Reading a Binder on a Rubrerythrin Domain

The target is a rubrerythrin diiron-binding domain from bacteria. What does a small three-helix protein need in order to hold on to it?

Target sequence: MEGKPIIILFKENELNISKLYAFYALNIPQKKDFWERLSEEEVAHAASISGNYESGDKEGGIIENKFSRGVIRYVMDFVIEQIEKAKNEKISHQDALLTALRIERSMLEKKCFDIFAPASETLKNVLRKLNDETEQHVEILIKELKKNKVIFK
Starting binder sequence: QEERKERDEELVEDFAESAEEQAGMTSKEFKKAARKLLEKAKKKHEGDPLDVLEDFRESFRELIEELKKKQ

Here is the predicted structure of the unmutated complex.
Amino acid sequence: MEGKPIIILFKENELNISKLYAFYALNIPQKKDFWERLSEEEVAHAASISGNYESGDKEGGIIENKFSRGVIRYVMDFVIEQIEKAKNEKISHQDALLTALRIERSMLEKKCFDIFAPASETLKNVLRKLNDETEQHVEILIKELKKNKVIFK
Amino acid sequence: QEERKERDEELVEDFAESAEEQAGMTSKEFKKAARKLLEKAKKKHEGDPLDVLEDFRESFRELIEELKKKQ
Repeated sequence: MEGKPIIILFKENELNISKLYAFYALNIPQKKDFWERLSEEEVAHAASISGNYESGDKEGGIIENKFSRGVIRYVMDFVIEQIEKAKNEKISHQDALLTALRIERSMLEKKCFDIFAPASETLKNVLRKLNDETEQHVEILIKELKKNKVIFK
Repeated sequence: QEERKERDEELVEDFAESAEEQAGMTSKEFKKAARKLLEKAKKKHEGDPLDVLEDFRESFRELIEELKKKQ
């Protein structure tokens, strides 16, 4: 299983999510600012990962206990599919919100990592920060869904 | 095709290895259980990676919770 370091794979996933949201901004000009903000925040997440992490092994310290390579790859496959859809189809704001909510929820620590323990206090704090930012995006998406009277789970 | 196979094996391996520390089963036993749960999820949710992932996560979490209760 000789792949990219897990931290790099996670960074790539954040950049793919940013790319998807940028396509939503282009395709939904009446909501351009909403989607551009989310896209820019994902770029910032990716940049902060690169600037603060060193990995001397195959897995990377902070991801070993909270994220799995398999989870990241499953999410990334879905995101790539949605990018191709956004390139080839008209995507409504409502459908984009539902898709984004599914993506952001799939990245939440509690959905994936209830069975994993933090390895260290430093790792715990970094993972908490990443999880908090994802929860903020979920809250933003839910608020917008309610504003647009979209039924969601 | 080869990329999806690697994705599936990584998911199975990561969950099995992580759960070994919590539930007292060997990684090999958890890999067998995880593969079974993943194949069930894939059959149920054809073609939607996030639905497969969500079902697998929930099923595996339930298995671990059940095993913890037996301790």

How does the starting design sit? Its first and third helices lie against the target, while the second stays mostly clear. Nonpolar binder residues L11, F15, L50 and L53 meet a patch that includes the target's V71, Y74, V75 and F78. Charged pairs surround it: binder E6 and E10 with target R73, binder R7 with target D77, binder D48 and D51 with target R102. At one end, binder R57 reaches the target's S106, K111 and C112.

Every structure here is computed, and so is every verdict on binding, which rests on how a structure prediction model judged the interface; nothing was measured. Each round alters the incumbent, the best design so far, and its substitutions are carried forward only if the result is predicted to be better.

1. Is D48E an upgrade? D48 sits in the loop before helix 3, in a salt bridge with target R102. The prediction says neither up nor down: a sidegrade, and the incumbent stays. E48 loses that salt bridge and ends up near target E81, a like charge. Binder E54 now pairs with R102, which may be why the change costs so little.

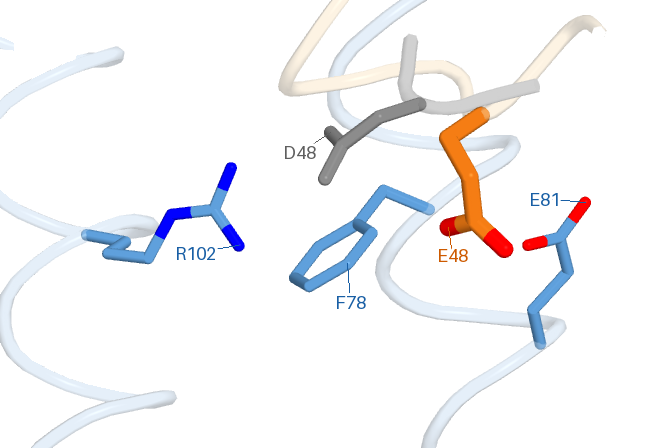
D48E in close-up, with the old side chain gray, the new one orange, and target residues F78, E81 and R102 blue. Throughout, dashed lines are the polar contacts of just the one model drawn; only those that persist from model to model count as bonds in the text.

2. What is the expected effect of E3M + L11F + L50F + R61Y on binding? E3 holds R73 through a backbone hydrogen bond, L11 lies on G70, V71 and Y74, L50 nestles among V75, F78, R102 and I103, and R61 only grazes D114. The substitutions together are expected to diminish binding, by a large margin, so the incumbent stays. The model finds no placement it trusts, leaving no new contacts to read. Two leucines became bulkier phenylalanines, which may crowd the nonpolar patch, but the set cannot say which change matters.

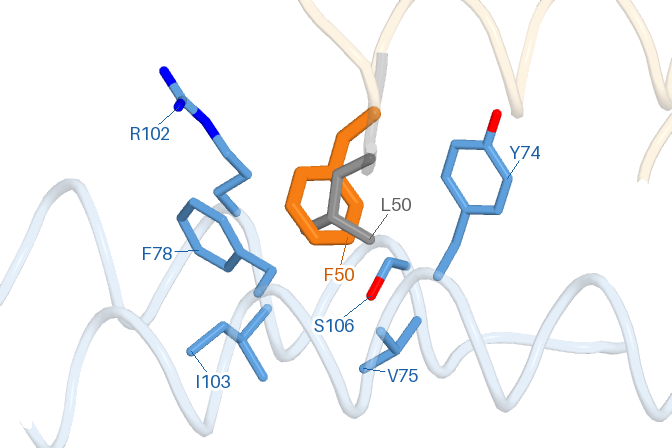
L50F in close-up, beside target residues Y74, V75, F78, R102, I103 and S106.

3. Weaker or stronger: the binder with E9M + E10Q + Q22L + F60Y? E10 forms salt bridges with R69 and R73, and Q22's side chain bonds to the backbone of I115. E9 and F60 have no steady contact with the target. Much weaker, by prediction, and the incumbent stays. Again the pose is unreliable. Glutamine has no charge to offer two arginines, a plausible part of the loss, though four changes arrived at once.

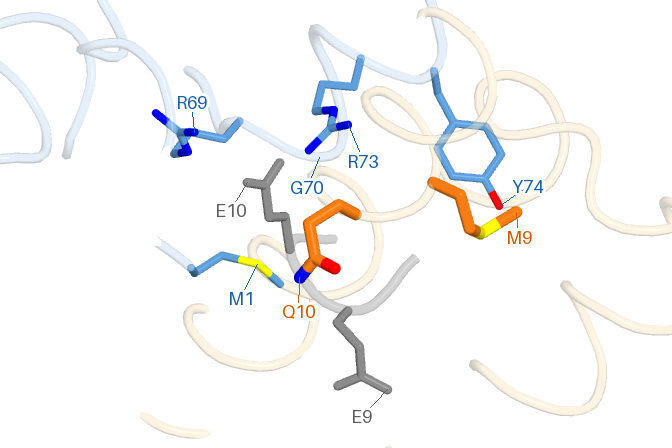
E9M and E10Q laid onto the earlier design's pose, near target residues M1, R69, G70, R73 and Y74.

4. Does binding get worse or better with L50F alone? L50, on helix 3, touches target V75, F78, R102 and I103. Worse, most likely, and by a lot; the incumbent stays. The model cannot settle the binder on the target. Phenylalanine is just as nonpolar but larger, so the likely trouble is size. This single change is predicted to be enough to spoil the design, though that does not clear its companions in the second round.

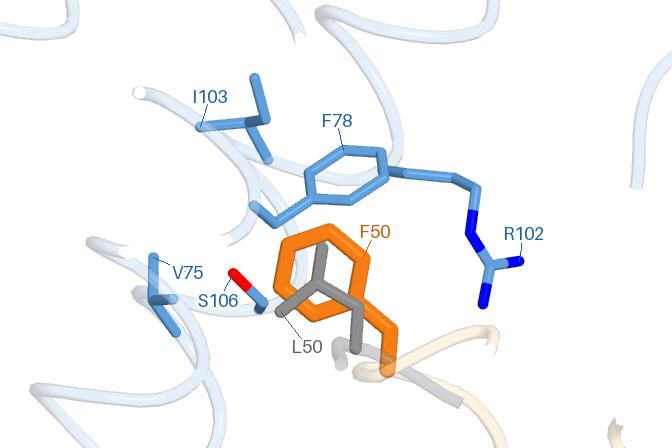
L50F on its own in close-up, with target residues V75, F78, R102, I103 and S106.

5. Is R7L an upgrade? On helix 1, R7 lies against target R73 and Y74, hydrogen-bonds to Y74 and forms a salt bridge with D77. No, a downgrade, the model predicts, so the incumbent stays. L7 still touches R73, Y74 and D77, but without a charge. Binder R4 steps in with salt bridges to D77 and E81, yet E3 and E6 both lose R73. The likely reason is that leucine cannot answer D77's negative charge.

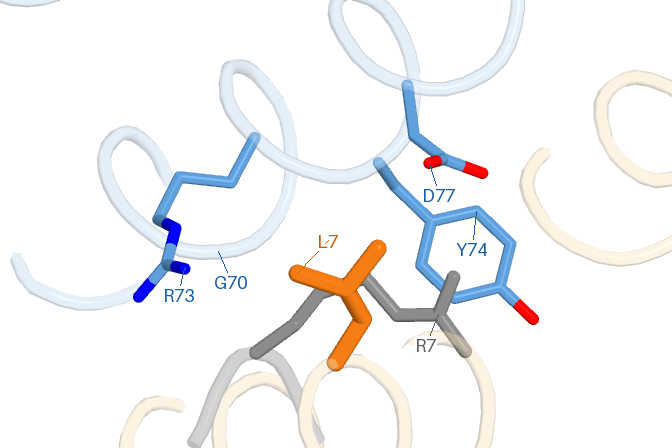
R7L in close-up, facing target residues G70, R73, Y74 and D77.

6. What should we expect F15M to do to binding? F15 sits on the inner face of helix 1, against target V71. It is expected to diminish binding, and the incumbent stays. M15 keeps no steady contact with the target, and R7 loses its hydrogen bond to Y74. Methionine is nonpolar too, so what goes missing may be the broad aromatic ring.

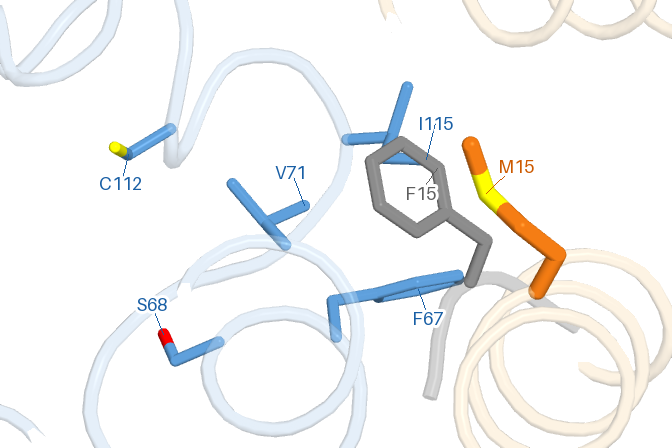
F15M in close-up, with target residues F67, S68, V71, C112 and I115.

7. Weaker or stronger: the binder with L11Y? L11, one turn before F15, rests on target G70, V71 and Y74. Weaker, and by a wide margin, according to the model; the incumbent stays. No dependable pose comes back. Tyrosine is larger than leucine and brings a polar hydroxyl, and either could be unwelcome in this nonpolar spot.

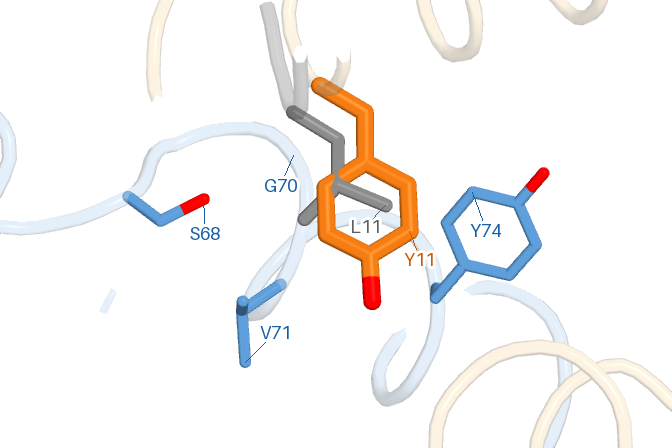
L11Y in close-up, with target residues S68, G70, V71 and Y74.

8. Would E3P + R7F + L53D + R57L make binding worse or better? E3 bonds to R73 through its backbone, R7 serves Y74 and D77, L53 covers V71 and Y74, and R57 hydrogen-bonds to the backbone of S106 while touching K111 and C112. Much worse, most likely, so the incumbent stays. The predicted pose is too uncertain to interpret. L53D puts a negative charge where a nonpolar side chain had met V71, a likely contributor, but nothing here separates the four.

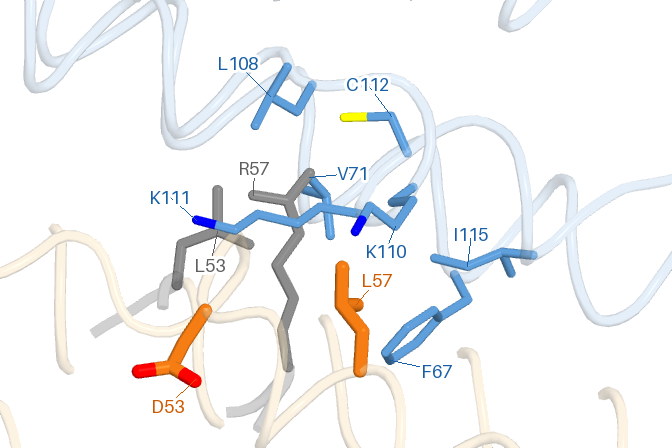
L53D and R57L in close-up, with target residues F67, V71, L108, K110, K111, C112 and I115.

9. Is D48N + L50R + L53V + R57F an upgrade? D48 pairs with R102, L50 sits among V75, F78, R102 and I103, L53 covers V71 and Y74, and R57 holds the S106 end. No, a steep downgrade by prediction; the incumbent stays. Once more there is no trustworthy interface. L50R may hurt most plainly, since it brings a positive charge near R102, but the blame remains shared.

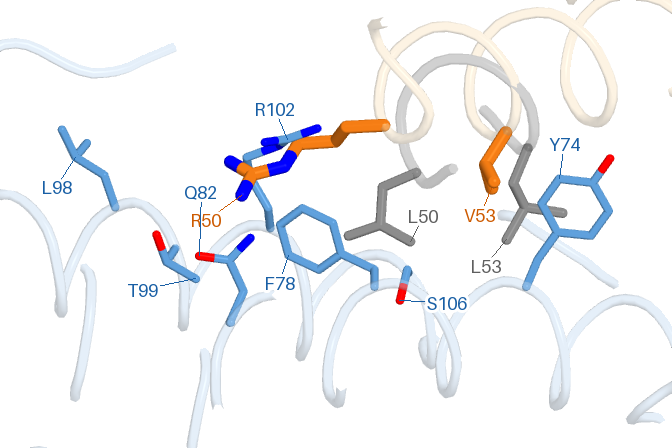
L50R and L53V laid onto the earlier design's pose, near target residues Y74, F78, Q82, L98, T99, R102 and S106.

10. What is the expected effect of R57E on binding? R57, on helix 3, bonds to the backbone of target S106 and lies against K111 and C112. It is expected to have almost no effect, so the incumbent stays. E57 gives up those contacts and forms a salt bridge with K110. A negative charge suits that lysine, and the exchange seems to come out roughly even.

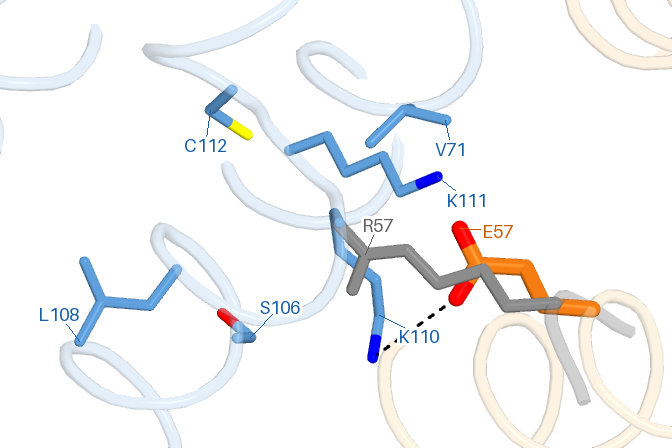
R57E in close-up, with target residues V71, S106, L108, K110, K111 and C112.

11. Weaker or stronger: the binder with R7D + S18W + D51Q + F60L? R7 contacts R73, Y74 and D77, S18 touches F116, D51 pairs with R102, and F60 has no steady contact. Weaker, the model predicts, and the incumbent stays. D7 now pairs with R73, W18 reaches I115, and Q51 just brushes R102. Meanwhile E3 and E6 lose R73, and L11 loses Y74. Uncharged Q51 cannot keep the salt bridge to R102, one likely cost among several.

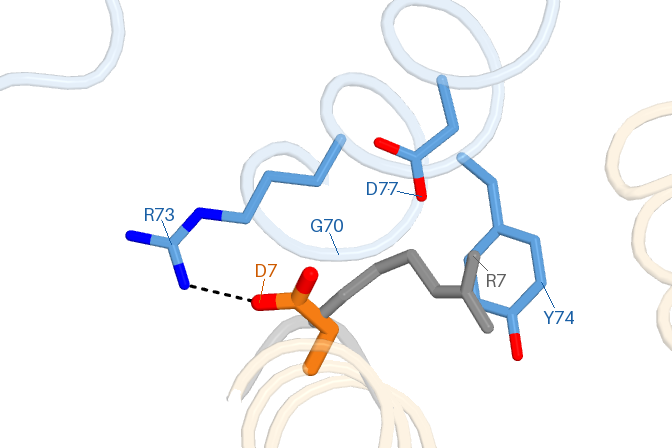
R7D in close-up, with target residues G70, R73, Y74 and D77.

12. Does binding get worse or better with E9S + L38M + R57Y + F60L? E9 and F60 have no steady contact, L38 on helix 2 only skims Y74, and R57 meets S106, K111 and C112. Far worse, most likely; the incumbent stays. The model offers no firm pose. R57 had the most to lose, and tyrosine has no positive charge, but the contacts do not explain so large a drop.

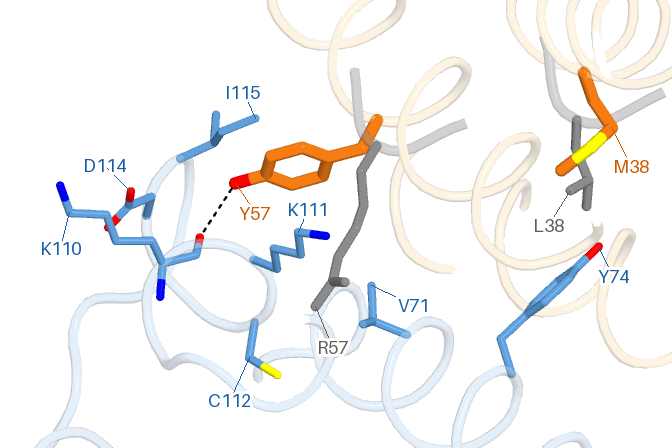
L38M and R57Y in close-up, with target residues V71, Y74, K110, K111, C112, D114 and I115.

13. Is E3Q + E10Q + V52L + E54D an upgrade? E3 bonds to R73 by its backbone, E10 forms salt bridges with R69 and R73, V52 touches Y74, and E54 has no steady contact. No, a downgrade in the prediction, and the incumbent stays. The pose is again unsure. As in the third round, E10Q removes a charge that faced two arginines, which may contribute, but it is again one change among four.

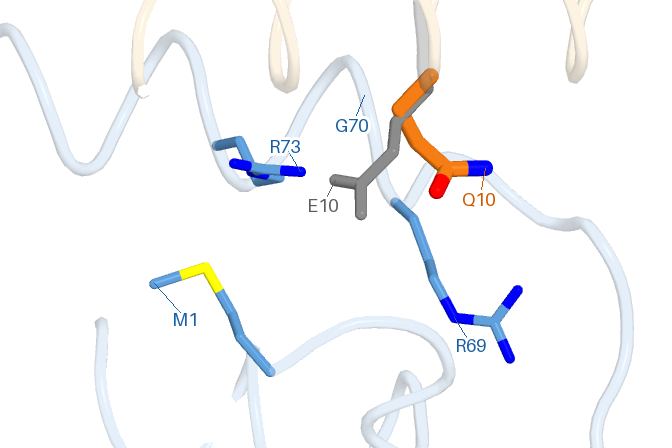
E10Q in close-up, with target residues M1, R69, G70 and R73.

14. What is the expected effect of A23F + A33K + H45Q + R57M on binding? A23, A33 and H45 have no steady contact with the target, while R57 bonds to the backbone of S106 and touches K111 and C112. The set is expected to enhance binding, so all four substitutions carry forward in a new incumbent. M57 now lies against K110 and F113, though L50 loses I103. Nonpolar methionine may suit F113, but the other three changes could matter as much.

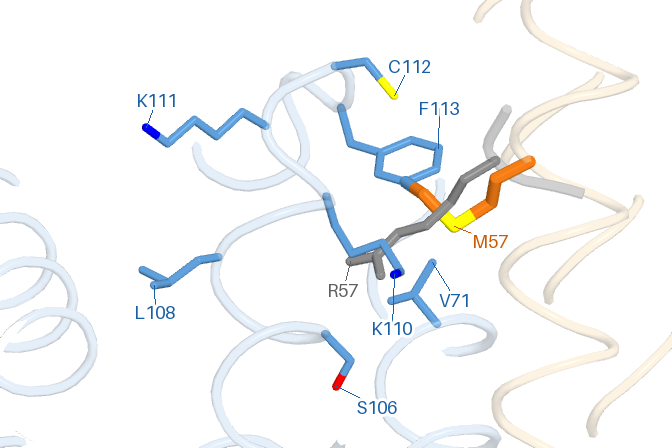
R57M in close-up, with target residues V71, S106, L108, K110, K111, C112 and F113.

15. Weaker or stronger: the new incumbent with L38R? L38, on helix 2, at most skims Y74. Stronger, by prediction, so L38R joins the other four in the incumbent. R38 itself touches nothing on the target, so its own contacts explain nothing. The pose shifts, however: R4 pairs with E81, L11 gains F67 and A19 gains F116, while E3 and E6 lose R73 and R7 loses its hydrogen bond to Y74. The added nonpolar contact may outweigh those losses.

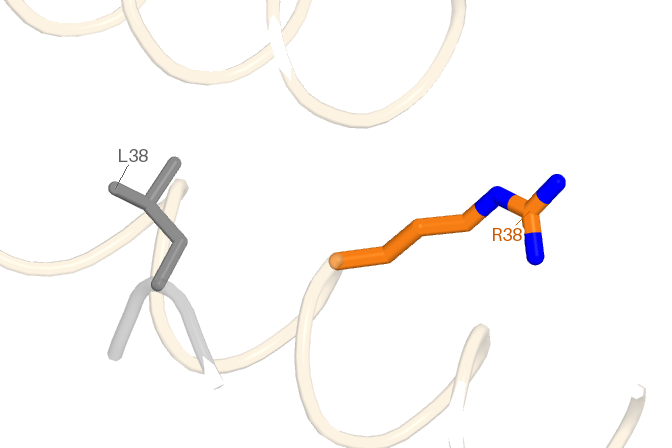
L38R with the old binder laid onto the new pose, where no target residue is close enough to be drawn.

16. Does binding get worse or better with E3K + L11Q + E17H + P49R? In this incumbent, E3 and E17 make only marginal contact, with R73 and K66. L11 covers F67, G70, V71 and Y74, and P49 lies against D77, F78 and E81. Much worse, most likely, and the incumbent stays. No reliable pose emerges. L11Q places a polar side chain in a nonpolar patch, a likely part of the loss, though not one this set can isolate.

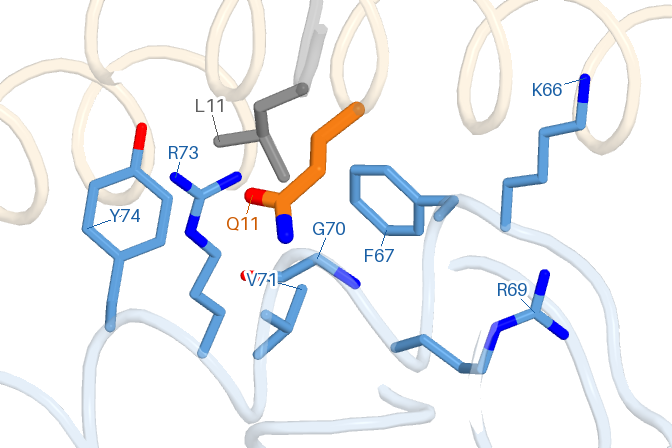
L11Q laid onto the earlier design's pose, near target residues K66, F67, R69, G70, V71, R73 and Y74.

So which design is the overall best? It is the one from the fifteenth round, carrying A23F + A33K + L38R + H45Q + R57M, and it is predicted to be far better than the start.

Final binder sequence: QEERKERDEELVEDFAESAEEQFGMTSKEFKKKARKLREKAKKKQEGDPLDVLEDFMESFRELIEELKKKQ

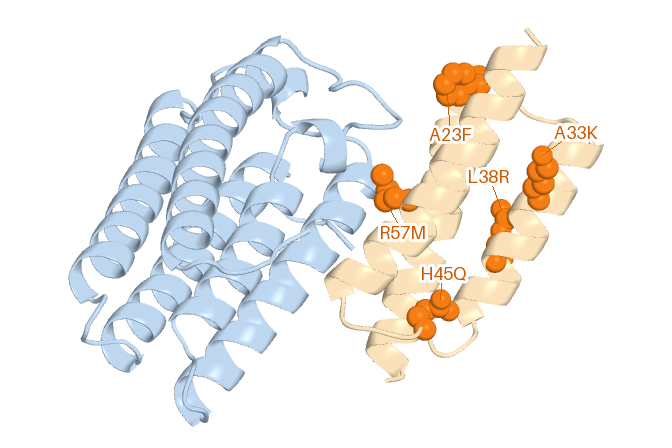
The whole final complex, with the target pale blue, the binder pale orange, and the side chains that differ from the start shown as orange spheres.

What, then, does this target want from a binder? The predictions favor a nonpolar core of fitted size. Binder L11 meets F67, G70, V71 and Y74, and L50 meets V75 and F78; enlarging either one alone, as L11Y or L50F, brings a large predicted loss. F15 seems to need its aromatic ring, now against F67 and F116. L53 covers V71 and Y74, but it was changed only in company, so its own weight is unproven.

Around that core, charges should oppose. Target R73 and R102 call for acids, here E10, D48 and D51; D48E makes little difference, and the acid-removing changes E10Q, D48N and D51Q appear only in losing sets. Target D77 and E81 call for bases, here R7 and R4, and R7L alone is predicted to cost binding.

Position 57 is less settled. Glutamate is about neutral, methionine belongs to a set that gains, and leucine, phenylalanine and tyrosine appear only in sets that lose. F23, from that same gaining set, ends up against F116. Position 38 faces away from the target, yet arginine is favored there on its own, so a helpful change need not touch the target.

What to avoid? Oversized or polar side chains in the leucine core, and the loss of a charge that answers one on the target.